# Fitting a nanobody to a Holdemania PTS transporter subunit

This site on the Holdemania PTS N-acetylglucosamine transporter subunit IIBC mixes greasy side chains with charged ones, mostly along helices. A binder has to cover the first kind without burying the second away from water or a partner. All structures and binding effects here are computed predictions, not experimental findings.

Target sequence: MRKFLIATHGTLASGIQNALRIITGEIDRVMVIDAFAGPENPVNQIQIYFDQLNDQDEVIILTDLPGGSVNQMLIRYVKRPQTHLVSGVNLSLVLALILDPGEMDTCSLIRQAIPEARQQMLYINEKVEQMSAELNAFF

Starting nanobody: QVQLQESGGGLVEAGGSLRLSCLGSGLTKLLSRMGWFRQAPGKEREFVASIALIDGSTNYADSVKGRFTISRDNAKNTVYLQMSSLKPEDTAVYYCAGAGYNFKMVWGQGTQVTVSS

Predicted complex (target, then binder):
Amino acid sequence: MRKFLIATHGTLASGIQNALRIITGEIDRVMVIDAFAGPENPVNQIQIYFDQLNDQDEVIILTDLPGGSVNQMLIRYVKRPQTHLVSGVNLSLVLALILDPGEMDTCSLIRQAIPEARQQMLYINEKVEQMSAELNAFF
Amino acid sequence: QVQLQESGGGLVEAGGSLRLSCLGSGLTKLLSRMGWFRQAPGKEREFVASIALIDGSTNYADSVKGRFTISRDNAKNTVYLQMSSLKPEDTAVYYCAGAGYNFKMVWGQGTQVTVSS
Repeated sequence: MRKFLIATHGTLASGIQNALRIITGEIDRVMVIDAFAGPENPVNQIQIYFDQLNDQDEVIILTDLPGGSVNQMLIRYVKRPQTHLVSGVNLSLVLALILDPGEMDTCSLIRQAIPEARQQMLYINEKVEQMSAELNAFF
Repeated sequence: QVQLQESGGGLVEAGGSLRLSCLGSGLTKLLSRMGWFRQAPGKEREFVASIALIDGSTNYADSVKGRFTISRDNAKNTVYLQMSSLKPEDTAVYYCAGAGYNFKMVWGQGTQVTVSS
């Protein structure tokens, strides 16, 4: 089963999960670690997550800062089969990954999803100026 | 993963009325605005009307103001176009449209409206 672990400094992971719940209604495949948000040791939380996985489970790990402490805690797990680590998480990236109908292998999905998510970072003031007259009338 | 399905098209005499419906399905919470475009044979597609799904604000093309009314029923994921005082010039295929994120448009299949003189 393709599963998702979102791990971030503070409650960013939970915030993304809440937005996913609102948008999709289904988050059963999504687990979160809000590192340093409470008393639990993030290293222990990560270990527990991976101990509960089935050998057949494929995991996409999504972290905030590349090379940051959360990201570095998870790097060792890329040696696990069918385990993928991605940094720079945002809502658009998670949506692109989760909404895939399962037709694409995971590495290819990740390679496609990352540039697609980057393209959602828009300066809307300029976007509106570039829109066609038809689209401007619609909006 | 959002689908739009129009209904309510048909043949109507000039001066008559017709109500179009557009049902949204799938991830409809990604839609911010829904509306209608139309395309007559040999002409470019043109905007007709739109409605914001959160606050109900509307936009209308000048050619339909005062004759067409767009409305929504969020509980049913449905948007309506009430067309009144119809003219032969309103004859077209009417397409439901929705704005997803990244300003990407989602389109229905279209429904024919024919106004006879």

Numbering runs sequentially along each chain, with no antibody scheme. Initially, the target's last two residues, Phe138 and Phe139, lie against the nanobody's framework and CDRs, while CDR1 also reaches target Ile23, Thr24 and Leu99. Each round tests a substitution against the baseline, the best design so far.

## CDR2 and the surface around target Phe138

Round 1 tries Ala52Asp in CDR2, where alanine has no steady contact with the target. Predicted binding is essentially unchanged, so the baseline stays. Aspartate finds no partner either, and binder Asn59 loses its hydrogen bond to the backbone of target Phe138. The charge probably remains in water.

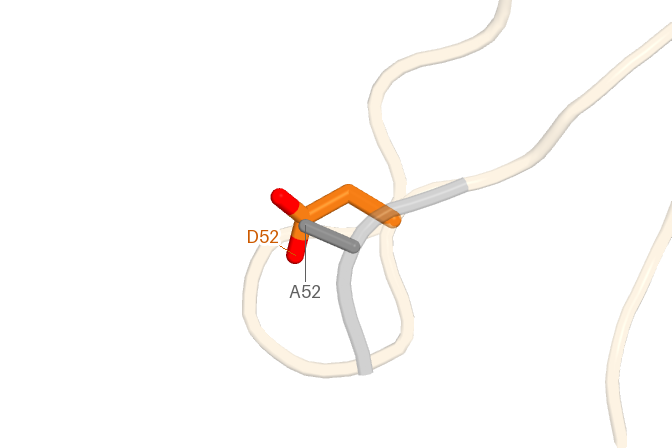
Ala52Asp is shown with the old side chain gray and the new one orange; target residues, blue in close-ups, are too distant to be drawn here. In every panel, a dashed line is a polar contact in that particular model; some don't hold up in repeat predictions, and the text doesn't count them.

Round 2 makes Gly35Phe in CDR1, at a glycine that just grazes target Phe138. The result is a large predicted loss. The variant cannot be placed reliably on the target, plausibly because the new ring occupies space that Phe138 needs.

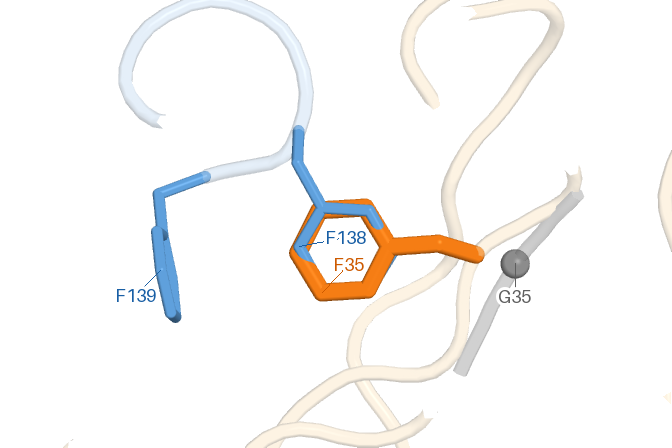
Gly35Phe is laid onto the earlier design's pose beside target Phe138 and Phe139.

In round 3, Ser50Val replaces a CDR2 serine that touches target Phe138 and hydrogen-bonds to its backbone. The prediction comes out about even, and serine stays. Valine keeps the packing, but neither it nor binder Asn59 bonds to that residue's backbone. Binder Ala99 picks up Phe138, while Met105 lets go of target Leu135. Added nonpolar contact may offset what is lost.

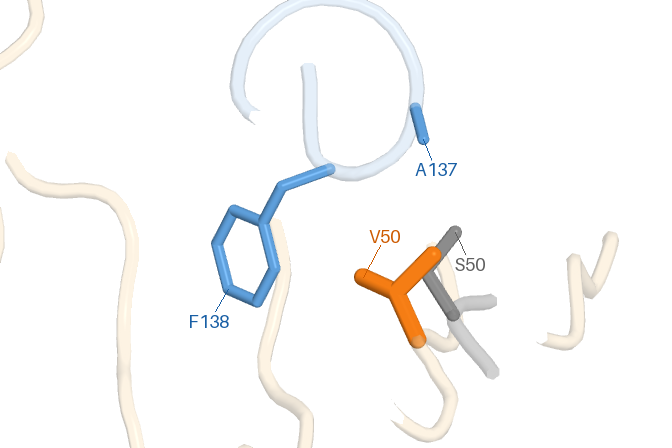
Ser50Val appears with target Ala137 and Phe138.

## The CDR1 and CDR3 contacts

Round 4 tests Leu30Lys, at a CDR1 leucine resting against target Ile23. It brings a predicted gain and becomes the baseline. Lys30 lies against target Leu99, and binder Leu27 moves from target Thr24 and Leu99 to Pro101. Framework Phe47 adds packing and a backbone hydrogen bond with target Glu134, although binder Asn59 loses its bond to Phe138. Lysine forms no salt bridge, so the benefit may come from this resettling of the interface.

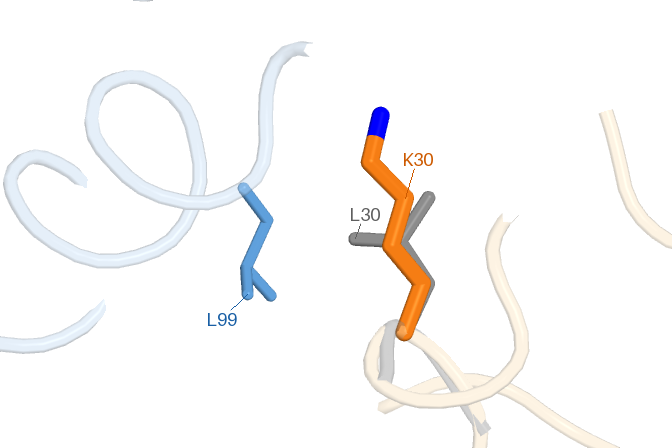
Leu30Lys is shown near target Leu99, with the old binder laid onto the new pose.

Round 5, Phe103Met, changes a CDR3 ring that touches target Ile124, Lys127, Met131 and Phe139. A predicted gain follows, and methionine is carried forward. It keeps those neighbors except Ile124, and binder Lys29 gains a salt bridge to target Glu26. A flexible hydrophobic chain may fit this patch more easily than a rigid ring.

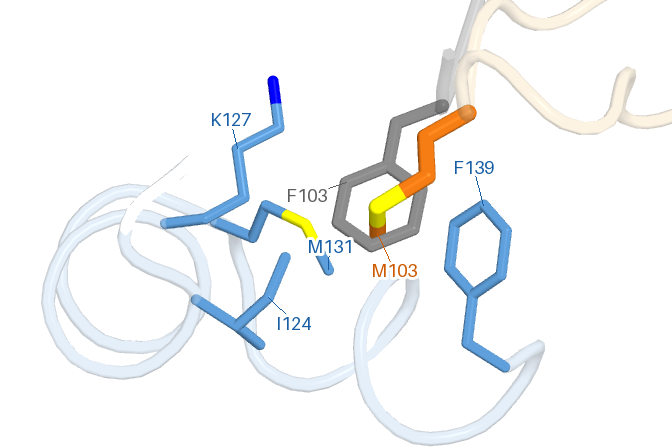
Phe103Met is drawn with target Ile124, Lys127, Met131 and Phe139.

Round 6 introduces Arg33Leu in CDR1, where arginine lies against target Phe138 and Phe139. The predicted loss is large. No convincing bound arrangement emerges. Perhaps branched leucine cannot match the reach of arginine, whose flat, charged tip also suits aromatic rings.

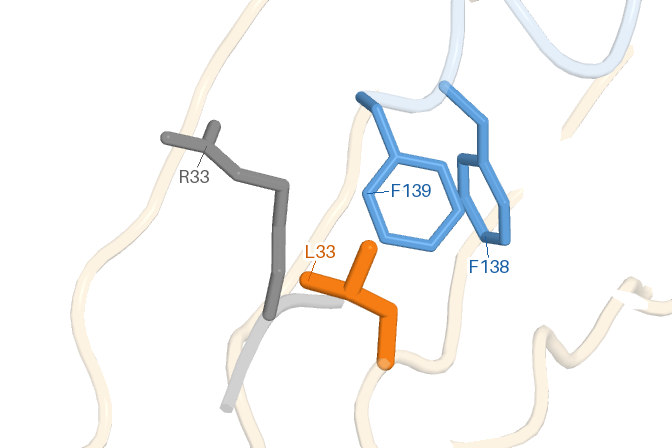
Arg33Leu appears beside target Phe138 and Phe139.

Round 7 tries Gly98Asp, at a CDR3 glycine in faint contact with target Phe138. This gives a large predicted loss. Aspartate has no steady partner, and the interface shifts. Binder Leu31 reaches target Leu95, and binder Tyr101 leaves target Ile23 to hydrogen-bond with Glu116. The binder also gives up its Lys29 salt bridge and its Leu27 contact with target Pro101. Either bulk or charge could be responsible.

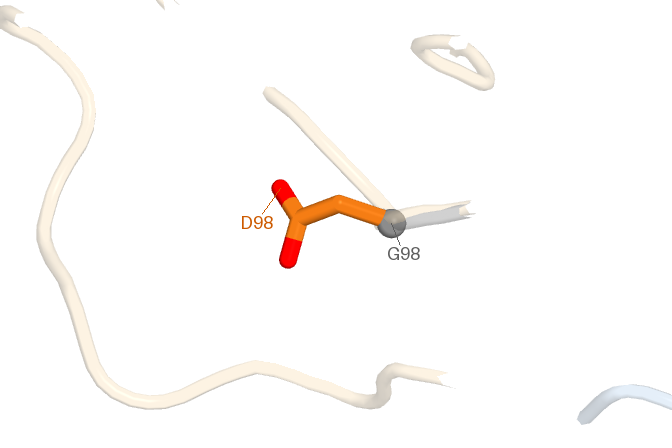
Gly98Asp is shown with the old binder laid onto the new pose and no target residue near enough to draw.

Round 8 tests Gly98His at the same glycine bordering target Phe138. Again the predicted loss is large, and glycine stays. This time no dependable placement is found. Since both an acid and a mostly neutral ring fare badly, limited room or a need for glycine's backbone flexibility is a likelier cause than charge alone.

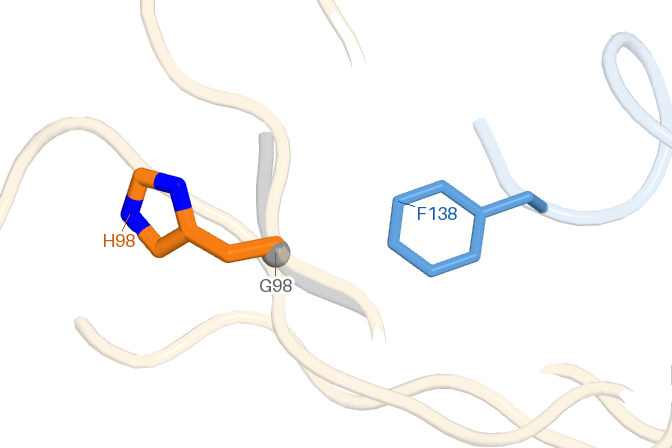
Gly98His is overlaid on the earlier design's pose near target Phe138.

## The CDR2 loop

In round 9, Asp55Gly removes a side chain with no lasting target contact. The outcome is a predicted gain, and Gly55 joins the baseline. Glycine makes no steady contact itself, but its neighbor Ile54 now meets target Ile22. Extra flexibility, or removal of the charge, may let the loop settle closer.

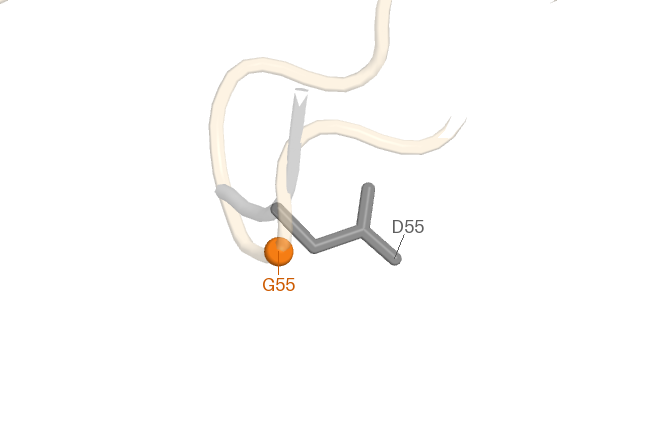
Asp55Gly is shown with no target residue close enough to be drawn.

## Side chains facing target Met131, Pro101 and Phe138

Round 10 makes Met103Glu, where methionine touches target Lys127, Met131 and Phe139. A large predicted loss results. The model cannot settle on a bound complex. Although Lys127 offers an opposite charge, the patch is largely nonpolar, and stripping water from a carboxylate there probably costs too much.

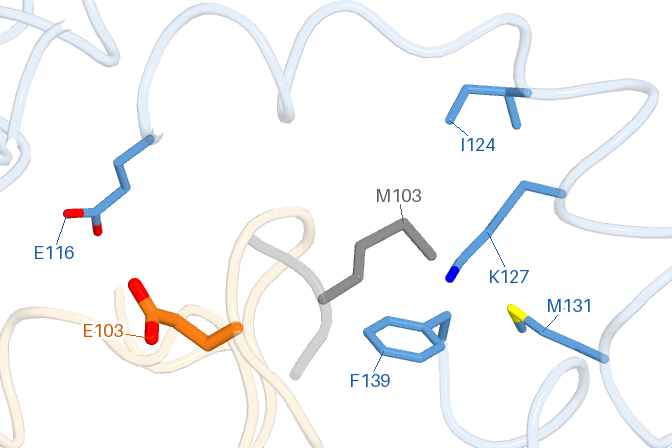
Met103Glu is laid onto the earlier design's pose among target Glu116, Ile124, Lys127, Met131 and Phe139.

Round 11, Leu27Phe, alters the CDR1 leucine sitting against target Pro101. It produces a predicted loss and is dropped. Phenylalanine still touches Pro101, so the contacts do not explain the difference.

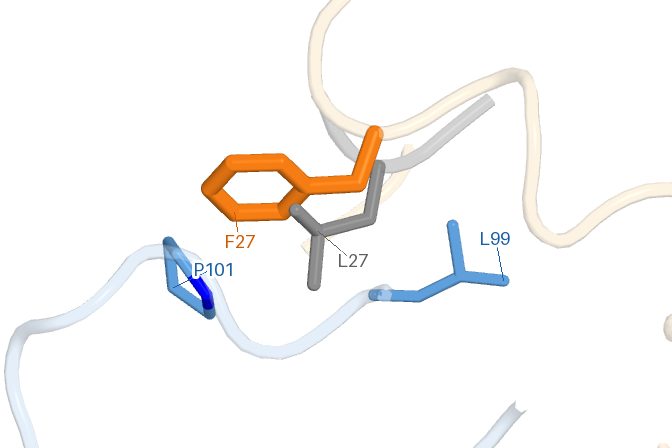
Leu27Phe appears with target Leu99 and Pro101.

Round 12 tries Gly35His, returning to the CDR1 glycine that brushes target Phe138. The variant suffers a large predicted loss. Its position on the target is uncertain, as with phenylalanine, which again suggests crowding.

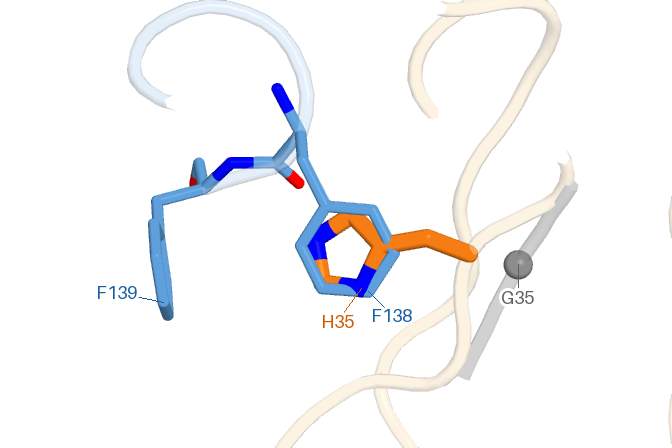
Gly35His is overlaid on the earlier design's pose beside target Phe138 and Phe139.

Round 13 tests Leu27Val at the leucine touching target Pro101. Predicted binding holds about level, so leucine remains. Valine contacts both target Leu99 and Pro101. Taken with round 11, this suggests that the position accommodates aliphatic side chains more readily than an aromatic ring.

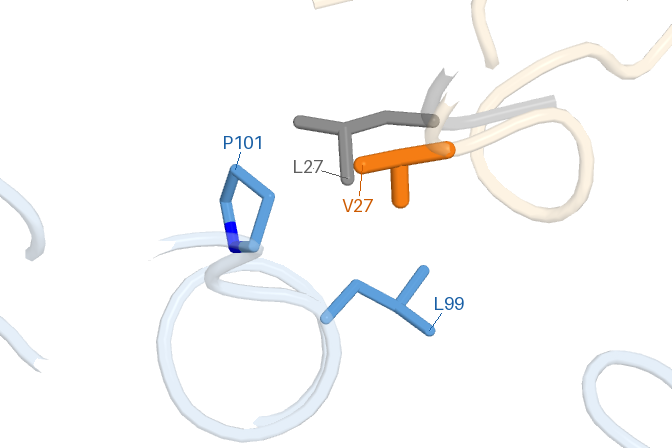
Leu27Val is drawn beside target Leu99 and Pro101.

In round 14, Gly35Asp places an acid where glycine skims target Phe138. The predicted loss is once more large. No reliable complex emerges. Aromatic, polar and acidic replacements all behave alike here, so lack of space is the simplest explanation.

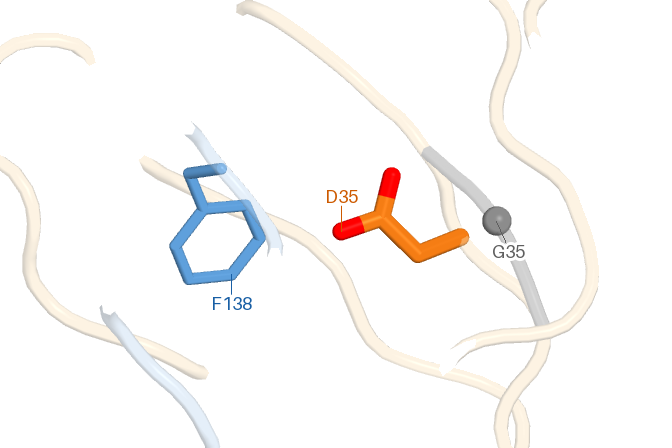
Gly35Asp is laid onto the earlier design's pose near target Phe138.

## CDR3 beside target Gln120

Round 15 makes Asn102Thr, at an asparagine that leans on target Gln120. A predicted loss leaves the baseline as it is. Threonine retains that contact, but binder Met103 no longer reaches target Lys127. Branching close to the backbone may nudge the loop out of position.

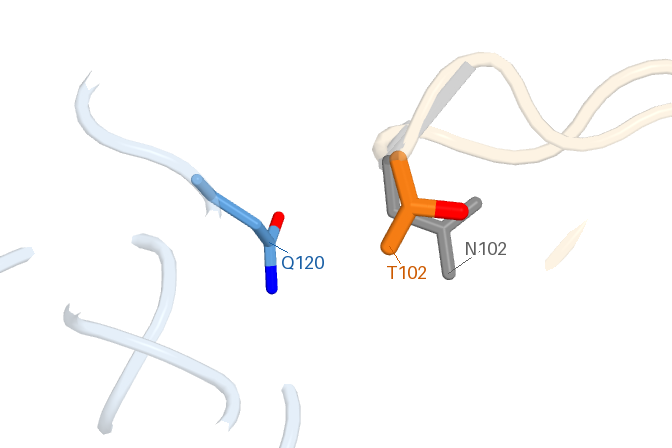
Asn102Thr appears next to target Gln120.

## The whole interface

The best design is Leu30Lys/Asp55Gly/Phe103Met, with a confidently modelled interface and a large predicted gain over the start.

Final nanobody: QVQLQESGGGLVEAGGSLRLSCLGSGLTKKLSRMGWFRQAPGKEREFVASIALIGGSTNYADSVKGRFTISRDNAKNTVYLQMSSLKPEDTAVYYCAGAGYNMKMVWGQGTQVTVSS

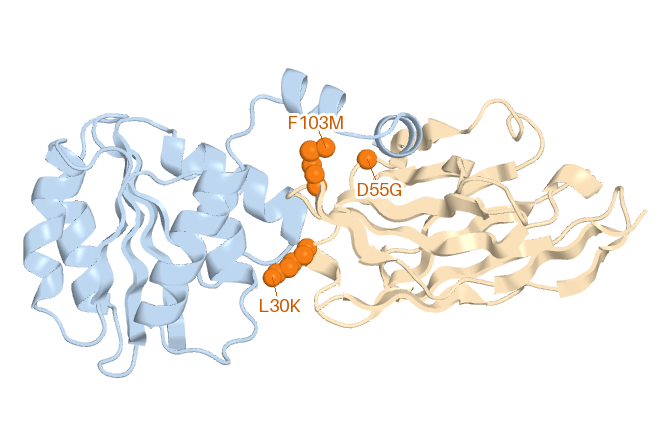
The final complex shows the target in pale blue and the binder in pale orange, with orange spheres marking Leu30Lys/Asp55Gly/Phe103Met.

The predictions favor a binder that cradles target Phe138 and Phe139. Binder Arg33, Phe37, Phe47, Ala97, Ala99, Met103 and Met105 line that cradle, while Ser50 and Asn59 hydrogen-bond to the nearby target backbone. Most of these are untested, but position 103 does best with flexible, nonpolar methionine, position 33 prefers arginine to leucine, and position 50 accepts serine or valine.

Around the edge, the predictions favor Lys30 against target Leu99, leucine or valine at 27 against target Pro101, and Asn102 beside target Gln120. Glycine is preferred at 55, apparently helping binder Ile54 reach target Ile22.

The binder substitutions to avoid, on these predictions, are an acid at 103, leucine at 33, phenylalanine at 27 and threonine at 102. Positions 35 and 98 are best left as glycine, since target Phe138 seems to need the room.